# Nanobody variants against twitching motility protein PilT

Target, bacterial PilT (possibly a single domain): MRLLVDSHVLLWWLEGGPGLSPAAFEAMADGANELFLSAASVWELSIKQSVGKLRVDVDLRAHAGEQGFTELPVTGAHASVVRDLPFHHKDPFDRMLVAQARVEGLTLVTADPALRAYDVAILPATG

Starting nanobody, numbered sequentially along its chain: QVQLQESGGGLEQAGDSLRLSCAASGLPPGAYFMGWFRQAPGKEREFVAYISWSGGSTYYTNSVKGRFTISRDNAKNTVYLQMNSLKPEDTAVYYCARSLFVFDDDGGWGRAYWGQGTQVTVSS

Here is the predicted structure of the unmutated complex.
Amino acid sequence: MRLLVDSHVLLWWLEGGPGLSPAAFEAMADGANELFLSAASVWELSIKQSVGKLRVDVDLRAHAGEQGFTELPVTGAHASVVRDLPFHHKDPFDRMLVAQARVEGLTLVTADPALRAYDVAILPATG
Amino acid sequence: QVQLQESGGGLEQAGDSLRLSCAASGLPPGAYFMGWFRQAPGKEREFVAYISWSGGSTYYTNSVKGRFTISRDNAKNTVYLQMNSLKPEDTAVYYCARSLFVFDDDGGWGRAYWGQGTQVTVSS
Repeated sequence: MRLLVDSHVLLWWLEGGPGLSPAAFEAMADGANELFLSAASVWELSIKQSVGKLRVDVDLRAHAGEQGFTELPVTGAHASVVRDLPFHHKDPFDRMLVAQARVEGLTLVTADPALRAYDVAILPATG
Repeated sequence: QVQLQESGGGLEQAGDSLRLSCAASGLPPGAYFMGWFRQAPGKEREFVAYISWSGGSTYYTNSVKGRFTISRDNAKNTVYLQMNSLKPEDTAVYYCARSLFVFDDDGGWGRAYWGQGTQVTVSS
């Protein structure tokens, strides 16, 4: 599988996996699977840090890279797809992840049940 | 296995000082926050203080500012809470915690690793 994680799943994984479902943990630990971190998630986490809502004392991008994550850039093709997504979810970062998962053929790893309404492969992060 | 062991609790009188320690073992190398929480009888666990990996960033709940000091010794994987000018209101079980990140909006450390706690009792 080619797995795209959301920002919370990234943080839980980097903590050693507390709170991840057995299925999500097993999929992310399997060396046959690819792990992706979107630049949209980096941006979301950077915003939270800049406004003081999140404190992290590590370089998250570097730490994710050490754990085998490939960083997925946001392209104009990804951004264009967001326009045509059904409005099941309002969060622009989550909508970008859905768009990227569709364009790149990725499985989205998320705890947010609202994202299951989209026509993309979902691996529940909790549950 | 990640393990956190608190020590240094005890019975003190108001105005006295006490130093708590938390030794961590089984932790992978990395930068992480260490913190102290406390739970008084019949109350919810509340944040007390945390410290960054480098020791350059410390944060305190308002009721302990100026009285408590958090510090760490990374060579020993140990965090300390120096508690000065103790008050009866400081009576609680004190818990050590470890987390890669802190959310100020969410009340802190919902998925942190926790110790078993050490009792601090302050009499008038």

All structures and binding effects described here were computed rather than measured.

## Y50->F/Y59->I/F101->L/D105->P

Binder Y50 and Y59 (CDR2) and F101 and D105 (CDR3) had no assignable contacts, because the starting design could not be placed reliably on the target. With these changes, predicted binding was worse. The mutant also lacked a dependable placement, so contacts offered no explanation, and it was discarded.

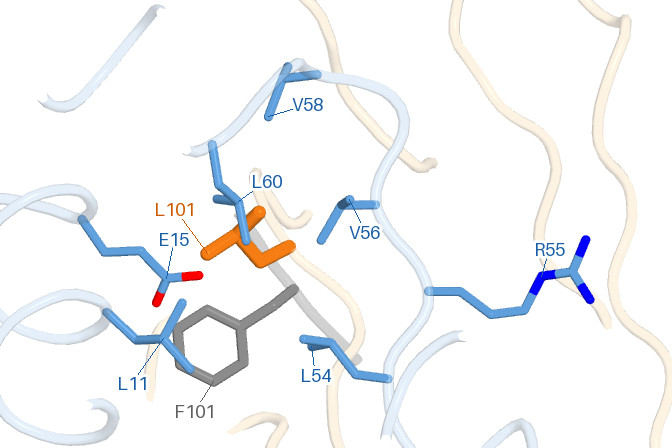
F101->L near target L11, E15 and L54, with the old side chain gray, the new one orange and target residues blue. Here and below, any dashes link polar atoms that lie close in one sampled model; some don't hold up in repeat predictions, and the text doesn't count them.

## F33->P/S52->H/Y59->H/D104->E

These changes spanned all three binder CDRs, again at positions without known partners. They left the predicted hold on the target looser than that of the parent sequence. The binding mode remained uncertain and the cause unclear, and the starting design was retained.

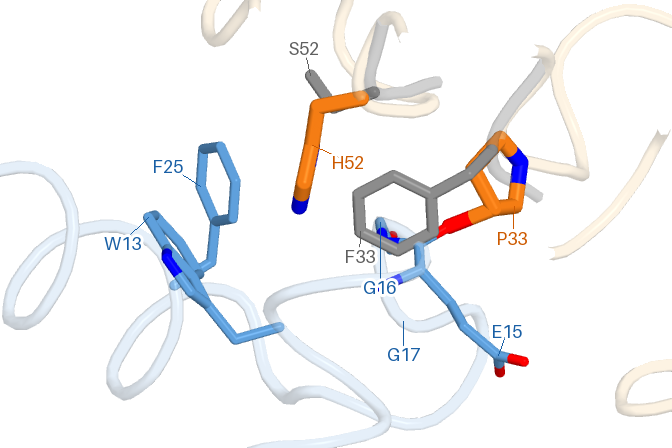
F33->P/S52->H near target W13, E15 and F25, with the old binder laid onto the new pose.

## F101->Y/A112->G

Neither binder F101 nor A112, both in CDR3, had an established contact. When evaluated together, the changes greatly helped predicted binding, and the mutant became the parent sequence.

A well-defined complex emerged. Binder Y101 rested against target L11, E15 and L54, and the backbone of binder G112 hydrogen-bonded to target E15. Tyrosine may have suited a leucine patch with a polar rim, while glycine may have let the loop approach it, but their contributions were not separated.

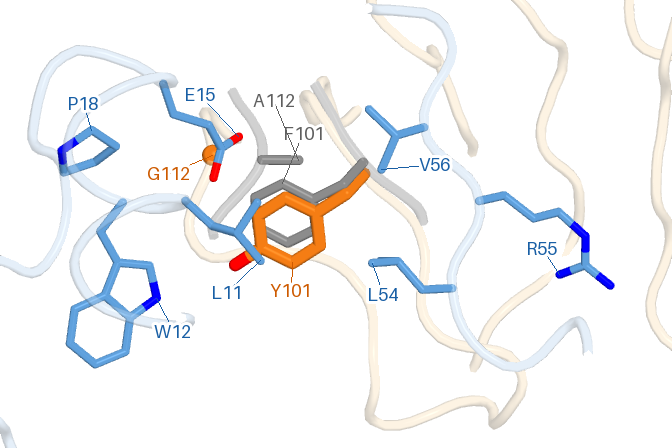
F101->Y/A112->G with target L11, W12, E15 and L54.

## L100->I/Y101->W

Binder L100 lay against target L14, E15 and V58 and hydrogen-bonded to E15 through its backbone, while binder Y101 covered target L11, E15 and L54. The pair was predicted to strongly disfavor complex formation and was dropped. No reliable pose remained. Both replacements were hydrophobic, suggesting that shape mattered: isoleucine branches closer to the backbone, and tryptophan needs more room.

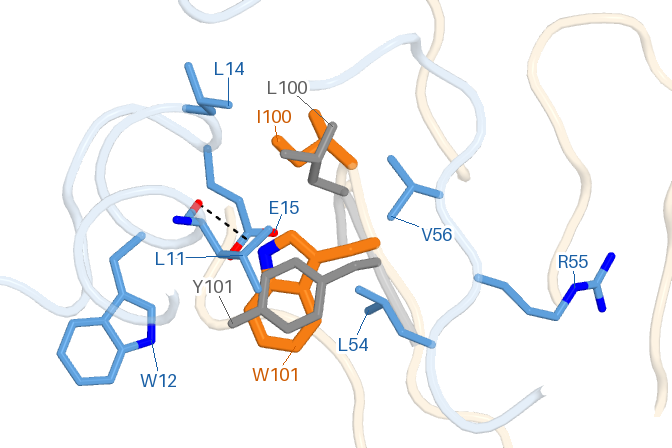
L100->I/Y101->W with target L11, L14, E15 and L54.

## F33->A/Y50->F/S52->E/R111->K

Binder F33 leaned on target R55, V56 and D57, binder Y50 hydrogen-bonded to target R55, and binder S52 grazed target D57. Binder R111 contacted target W12 and G19, hydrogen-bonding to the G19 backbone. Under these changes, computed binding was much worse, and the parent sequence was kept. The complex became ill-defined, possibly because a ring and a hydroxyl were removed while a negative charge was placed beside target D57.

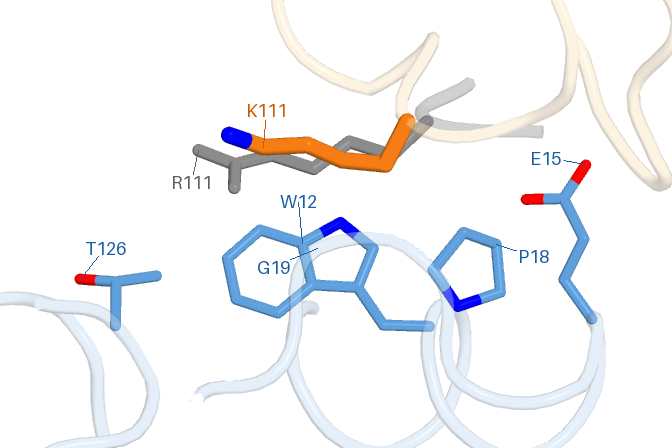
R111->K with target W12, P18 and G19.

## R98->H/L100->Y/F103->I/Y113->W

In binder CDR3, R98 brushed target E15, L100 met target L14, E15 and V58, F103 covered target L11 and L54, and Y113 hydrogen-bonded to the target E15 backbone. The changes left the modelled hold far looser and were rejected. The mutant could not be positioned with confidence. Enlarging binder residue 100 while shrinking residue 103 may have spoiled the fit to the target's leucines.

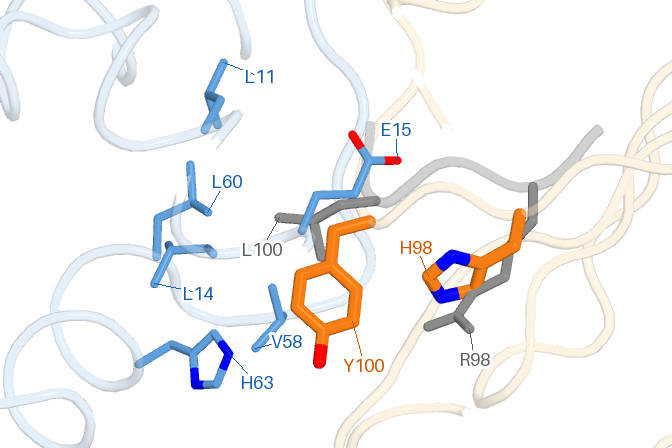
L100->Y/R98->H with target L11, L14, E15 and V58.

## A31->R/W53->G/S99->A/D106->L

Binder A31 (CDR1) touched target D57, to which the backbone of binder W53 (CDR2) hydrogen-bonded. Binder S99 skimmed target E15, and binder D106 had no lasting partner. This set helped predicted binding and was carried forward.

Binder R31 now lay against target V58, and binder G53 preserved the backbone bond without a side chain. Binder A99 and L106 added no contacts. Elsewhere, binder R98 gained a salt bridge to target E15, while binder R111 lost its bond to target G19. The new ion pair and a more positive binder may have suited this partly acidic surface.

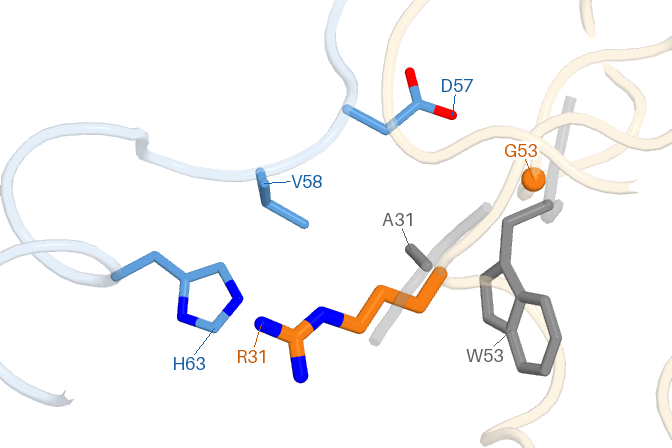
A31->R/W53->G with target D57, V58 and H63.

## F33->E/Y50->F/S52->K/Y59->I

Binder F33 rested on target R55, V56 and D57. Binder Y50 and S52 only grazed target R55 and D57, respectively, and binder Y59 made no persistent contact. The changes were predicted to strongly disfavor the complex and were not kept. No trustworthy pose was found. Exchanging the ring at binder position 33 for a carboxylate near target D57 was a plausible cause, though it was not isolated.

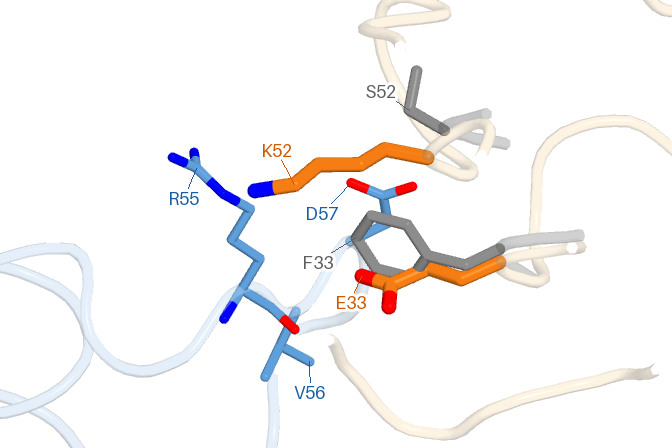
F33->E/S52->K with target R55, V56 and D57, the mutant laid onto the earlier pose.

## G53->V/R98->D/Y101->L/G108->A

The binder G53 backbone bonded to target D57, binder R98 paired with target E15, and binder Y101 contacted target L11, E15 and L54. Binder G108 had no stable partner. With this combination, predicted binding was far worse, so the parent sequence stood. The binding mode became uncertain. Charge reversal at binder position 98 would be expected to repel target E15, and the smaller residue 101 may have added to the loss.

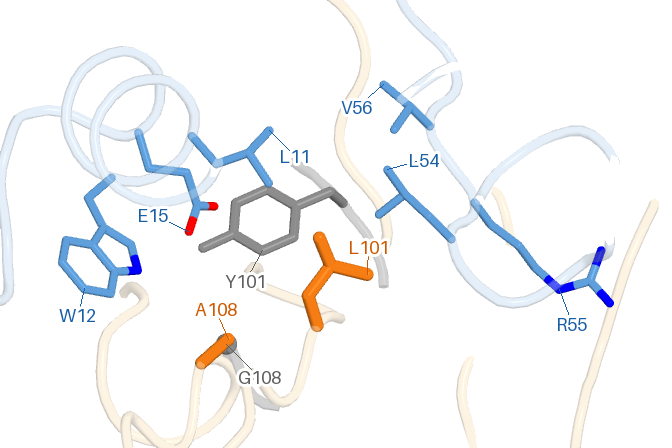
Y101->L/G108->A with target L11, E15 and L54, the mutant laid onto the earlier pose.

## P28->T/G30->S/F33->Y/G107->S

Of these binder residues, only F33 engaged the target consistently, at R55, V56 and D57. The changes left the predicted hold tighter, and the mutant became the parent sequence.

Binder Y33 kept the ring contacts and added a hydrogen bond to target D57, which binder S30 also lightly touched. Binder T28 and S107 formed no lasting contacts. A hydroxyl that reached the aspartate without sacrificing packing was the most evident explanation, although it was not tested alone.

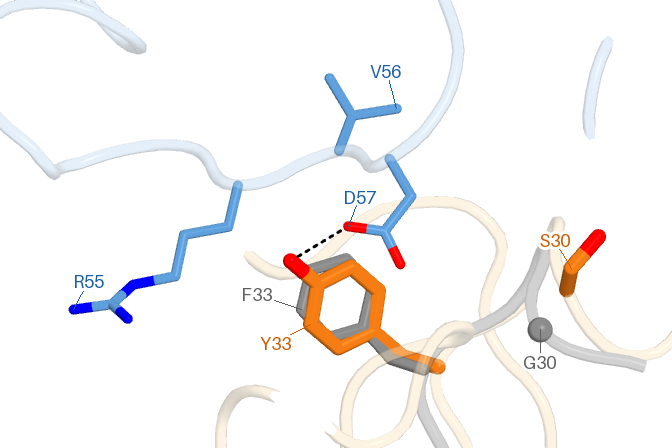
F33->Y/G30->S with target R55, V56 and D57.

## R31->H/A99->R/Y101->I/G112->R

In the updated parent sequence, binder R31 contacted target V58 and formed a salt bridge with target E66. Binder A99 grazed target E15, binder Y101 covered target L11, L54 and V56, and binder G112 no longer had a steady partner. On evaluation, the changes severely hurt predicted binding and were discarded.

Binder H31 retained target V58 but not E66, binder I101 kept the tyrosine's partners, and binder R112 reached target P18 and G19. Binder R99 paired with target E15, while binder R98 lost that bridge. Binder F103 and R111 also lost contact with target L11 and W12, respectively. The new contacts apparently came at the expense of established ones.

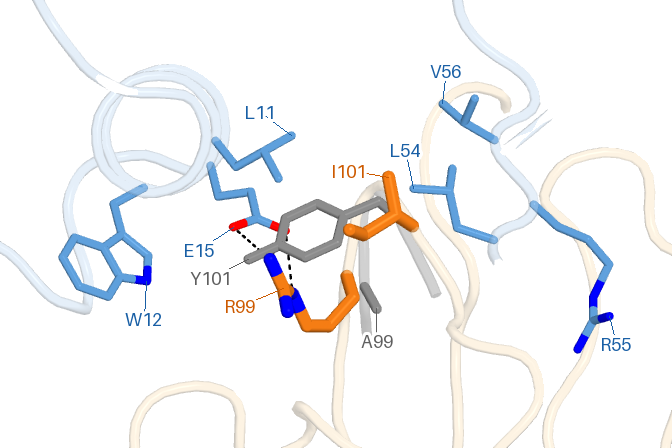
Y101->I/A99->R with target L11, E15, L54 and V56.

## Y50->M/Y101->E/V102->Y/G112->S

Binder Y50 brushed target R55, binder Y101 lay on target L11, L54 and V56, and binder V102 shared a main-chain hydrogen bond with target R55. Binder G112 lacked a regular contact. The set was computed to strongly disfavor complex formation and was dropped. The mutant had no dependable pose. Burying glutamate against hydrophobic residues was probably costly, and a bulkier binder residue 102 may have disturbed the backbone pairing.

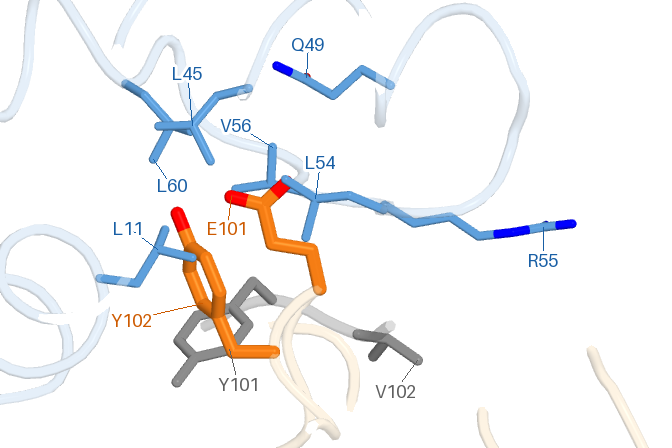
Y101->E/V102->Y with target L11, L54, R55 and V56, the mutant laid onto the earlier pose.

## S30->Y/G53->N/L100->N/D104->W

Binder S30 skimmed target D57, and the binder G53 backbone bonded to it. Binder L100 contacted target L14, E15 and V58, while binder D104 lay against target K53, paired backbone to backbone. Under these changes, modelled binding was much worse, and the parent sequence was retained. The placement again became unreliable. Asparagine probably suited the nonpolar site of binder L100 poorly, and tryptophan may have crowded the target loop.

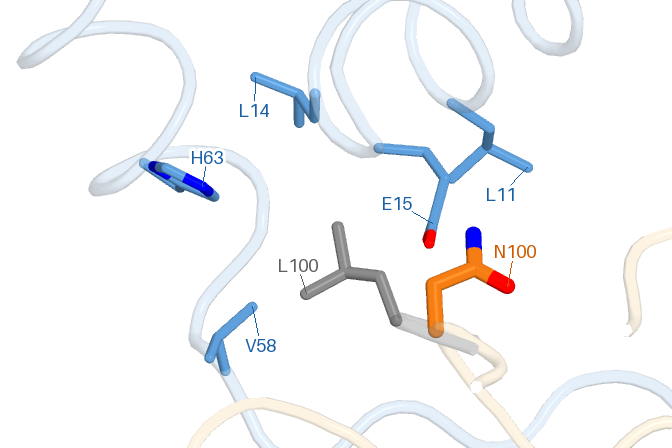
L100->N with target L14, E15 and V58, the mutant laid onto the earlier pose.

## D104->N/Y113->E

Binder D104 contacted target K53 and bonded to its backbone, and binder Y113 rested on target P18. The pair left the predicted hold looser and was not adopted.

Binder N104 kept the K53 contacts and gained hydrogen bonds to the target G52 backbone and to target R55. However, binder E113 had no stable partner, and the bridge from binder R98 to target E15 disappeared. These losses may have outweighed the added bonds, leaving the effect of asparagine alone unknown.

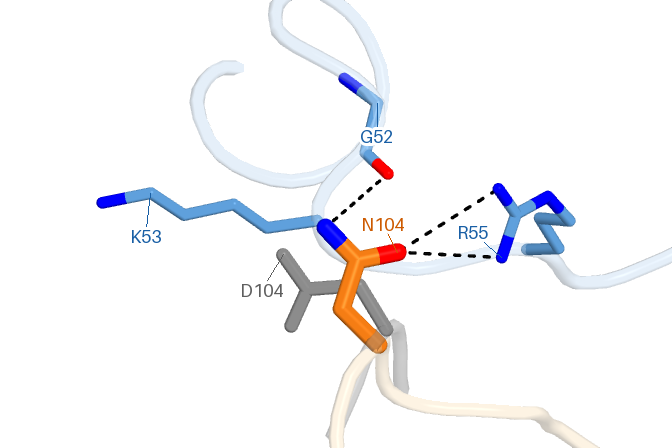
D104->N with target G52, K53 and R55.

## R31->F/G53->W/Y101->F/R111->L

Binder R31 engaged target V58 and E66, and the binder G53 backbone bonded to target D57. Binder Y101 covered target L11, L54 and V56, and binder R111 lay on target W12. The changes hurt computed binding and were rejected.

Binder F31 met target D57, V58 and H63, binder L111 kept target W12, and binder Y59 gained contact with target R55. However, the E66 bridge was gone, binder W53 only grazed D57, binder F101 missed target V56, and binder R98 lost a bond to the target E15 backbone. Extra packing seemingly did not make up for these losses.

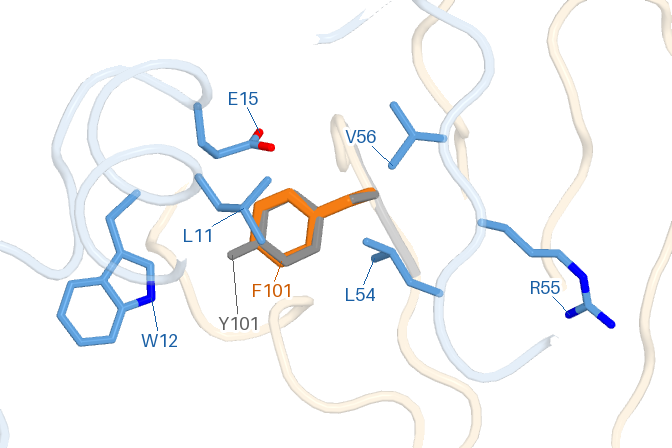
Y101->F with target L11, L54 and V56.

## S30->G/Y33->F/Y101->F/R111->Y

Binder S30 lightly touched target D57, and binder Y33 hydrogen-bonded to it while resting on target R55, V56 and D57. Binder Y101 contacted target L11, L54 and V56, and binder R111 contacted target W12. The set was predicted to strongly disfavor the complex and was discarded.

Binder F33 kept its packing without the hydrogen bond, binder F101 again missed target V56, and binder G30 and Y111 had no steady partners. New contacts from binder V102 to target R55 and from binder W109 to target H8 and W12 apparently did not compensate. The result was consistent with a role for both tyrosine hydroxyls, without isolating either.

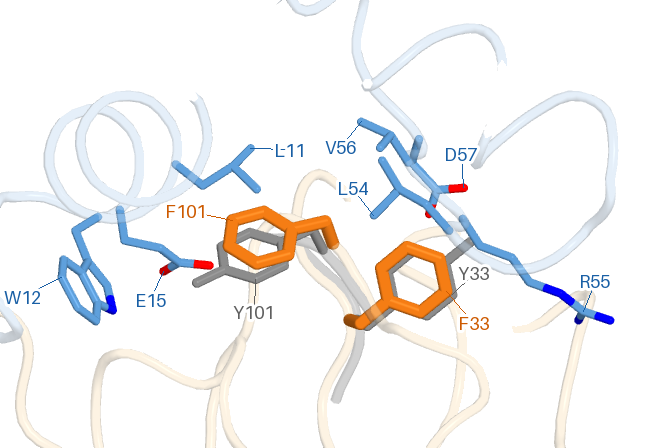
Y101->F/Y33->F with target L11, L54, V56 and D57.

## S52->W/D104->E

Binder S52 grazed target D57, and binder D104 lay against target K53 with a main-chain hydrogen bond. With these changes, predicted binding was far worse, and the parent sequence was kept.

Binder W52 rested on target R55 and binder E104 preserved the K53 contacts, but binder R98 lost its bridge to target E15. The larger side chains may have shifted the binder, although the contacts did not fully explain so large a decline.

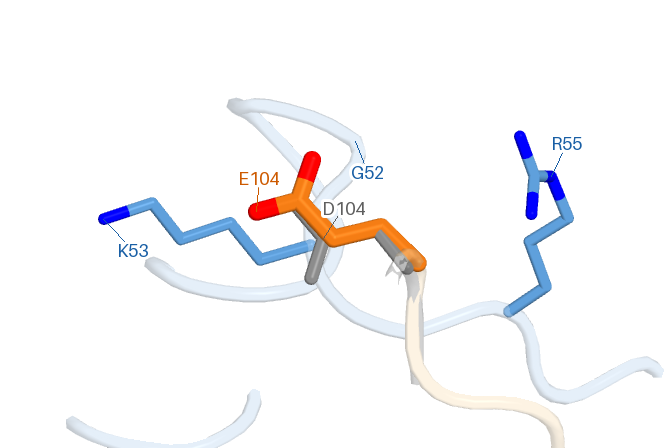
D104->E with target G52, K53 and R55.

## Final design and interface preferences

The best design combined F101->Y/A112->G, A31->R/W53->G/S99->A/D106->L and P28->T/G30->S/F33->Y/G107->S. It had a confidently modelled interface and far better predicted binding than the starting design.

Final sequence: QVQLQESGGGLEQAGDSLRLSCAASGLTPSRYYMGWFRQAPGKEREFVAYISGSGGSTYYTNSVKGRFTISRDNAKNTVYLQMNSLKPEDTAVYYCARALYVFDDLSGWGRGYWGQGTQVTVSS

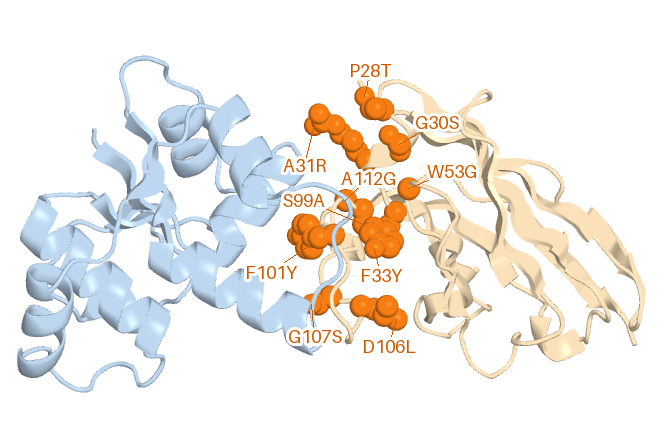
The final complex, with the target pale blue, the binder pale orange and side chains that differ from the start as orange spheres.

The predictions favored a hydrophobic CDR3 core, with binder L100, Y101 and F103 covering target L11, L14, L54, V56 and V58. Beside it, the backbones of binder V102 and D104 paired with target R55 and K53. At the edge, binder R111 and Y113 supplied large side chains to lie on target W12 and P18.

The target's acidic residues were best served by arginines and hydrogen-bond donors: binder R98 for target E15, binder R31 for target E66, and the binder Y33 hydroxyl and G53 backbone for target D57.

The predictions argued against altering the shape or polarity of binder residues 100 and 101, losing the ring at 33, placing acids near target E15 or D57, and enlarging residues 52, 53 or 104. Added contacts did not pay off in mutants that lost the salt bridge from binder R98. Because every mutant carried several changes, these preferences for individual positions remained inferences.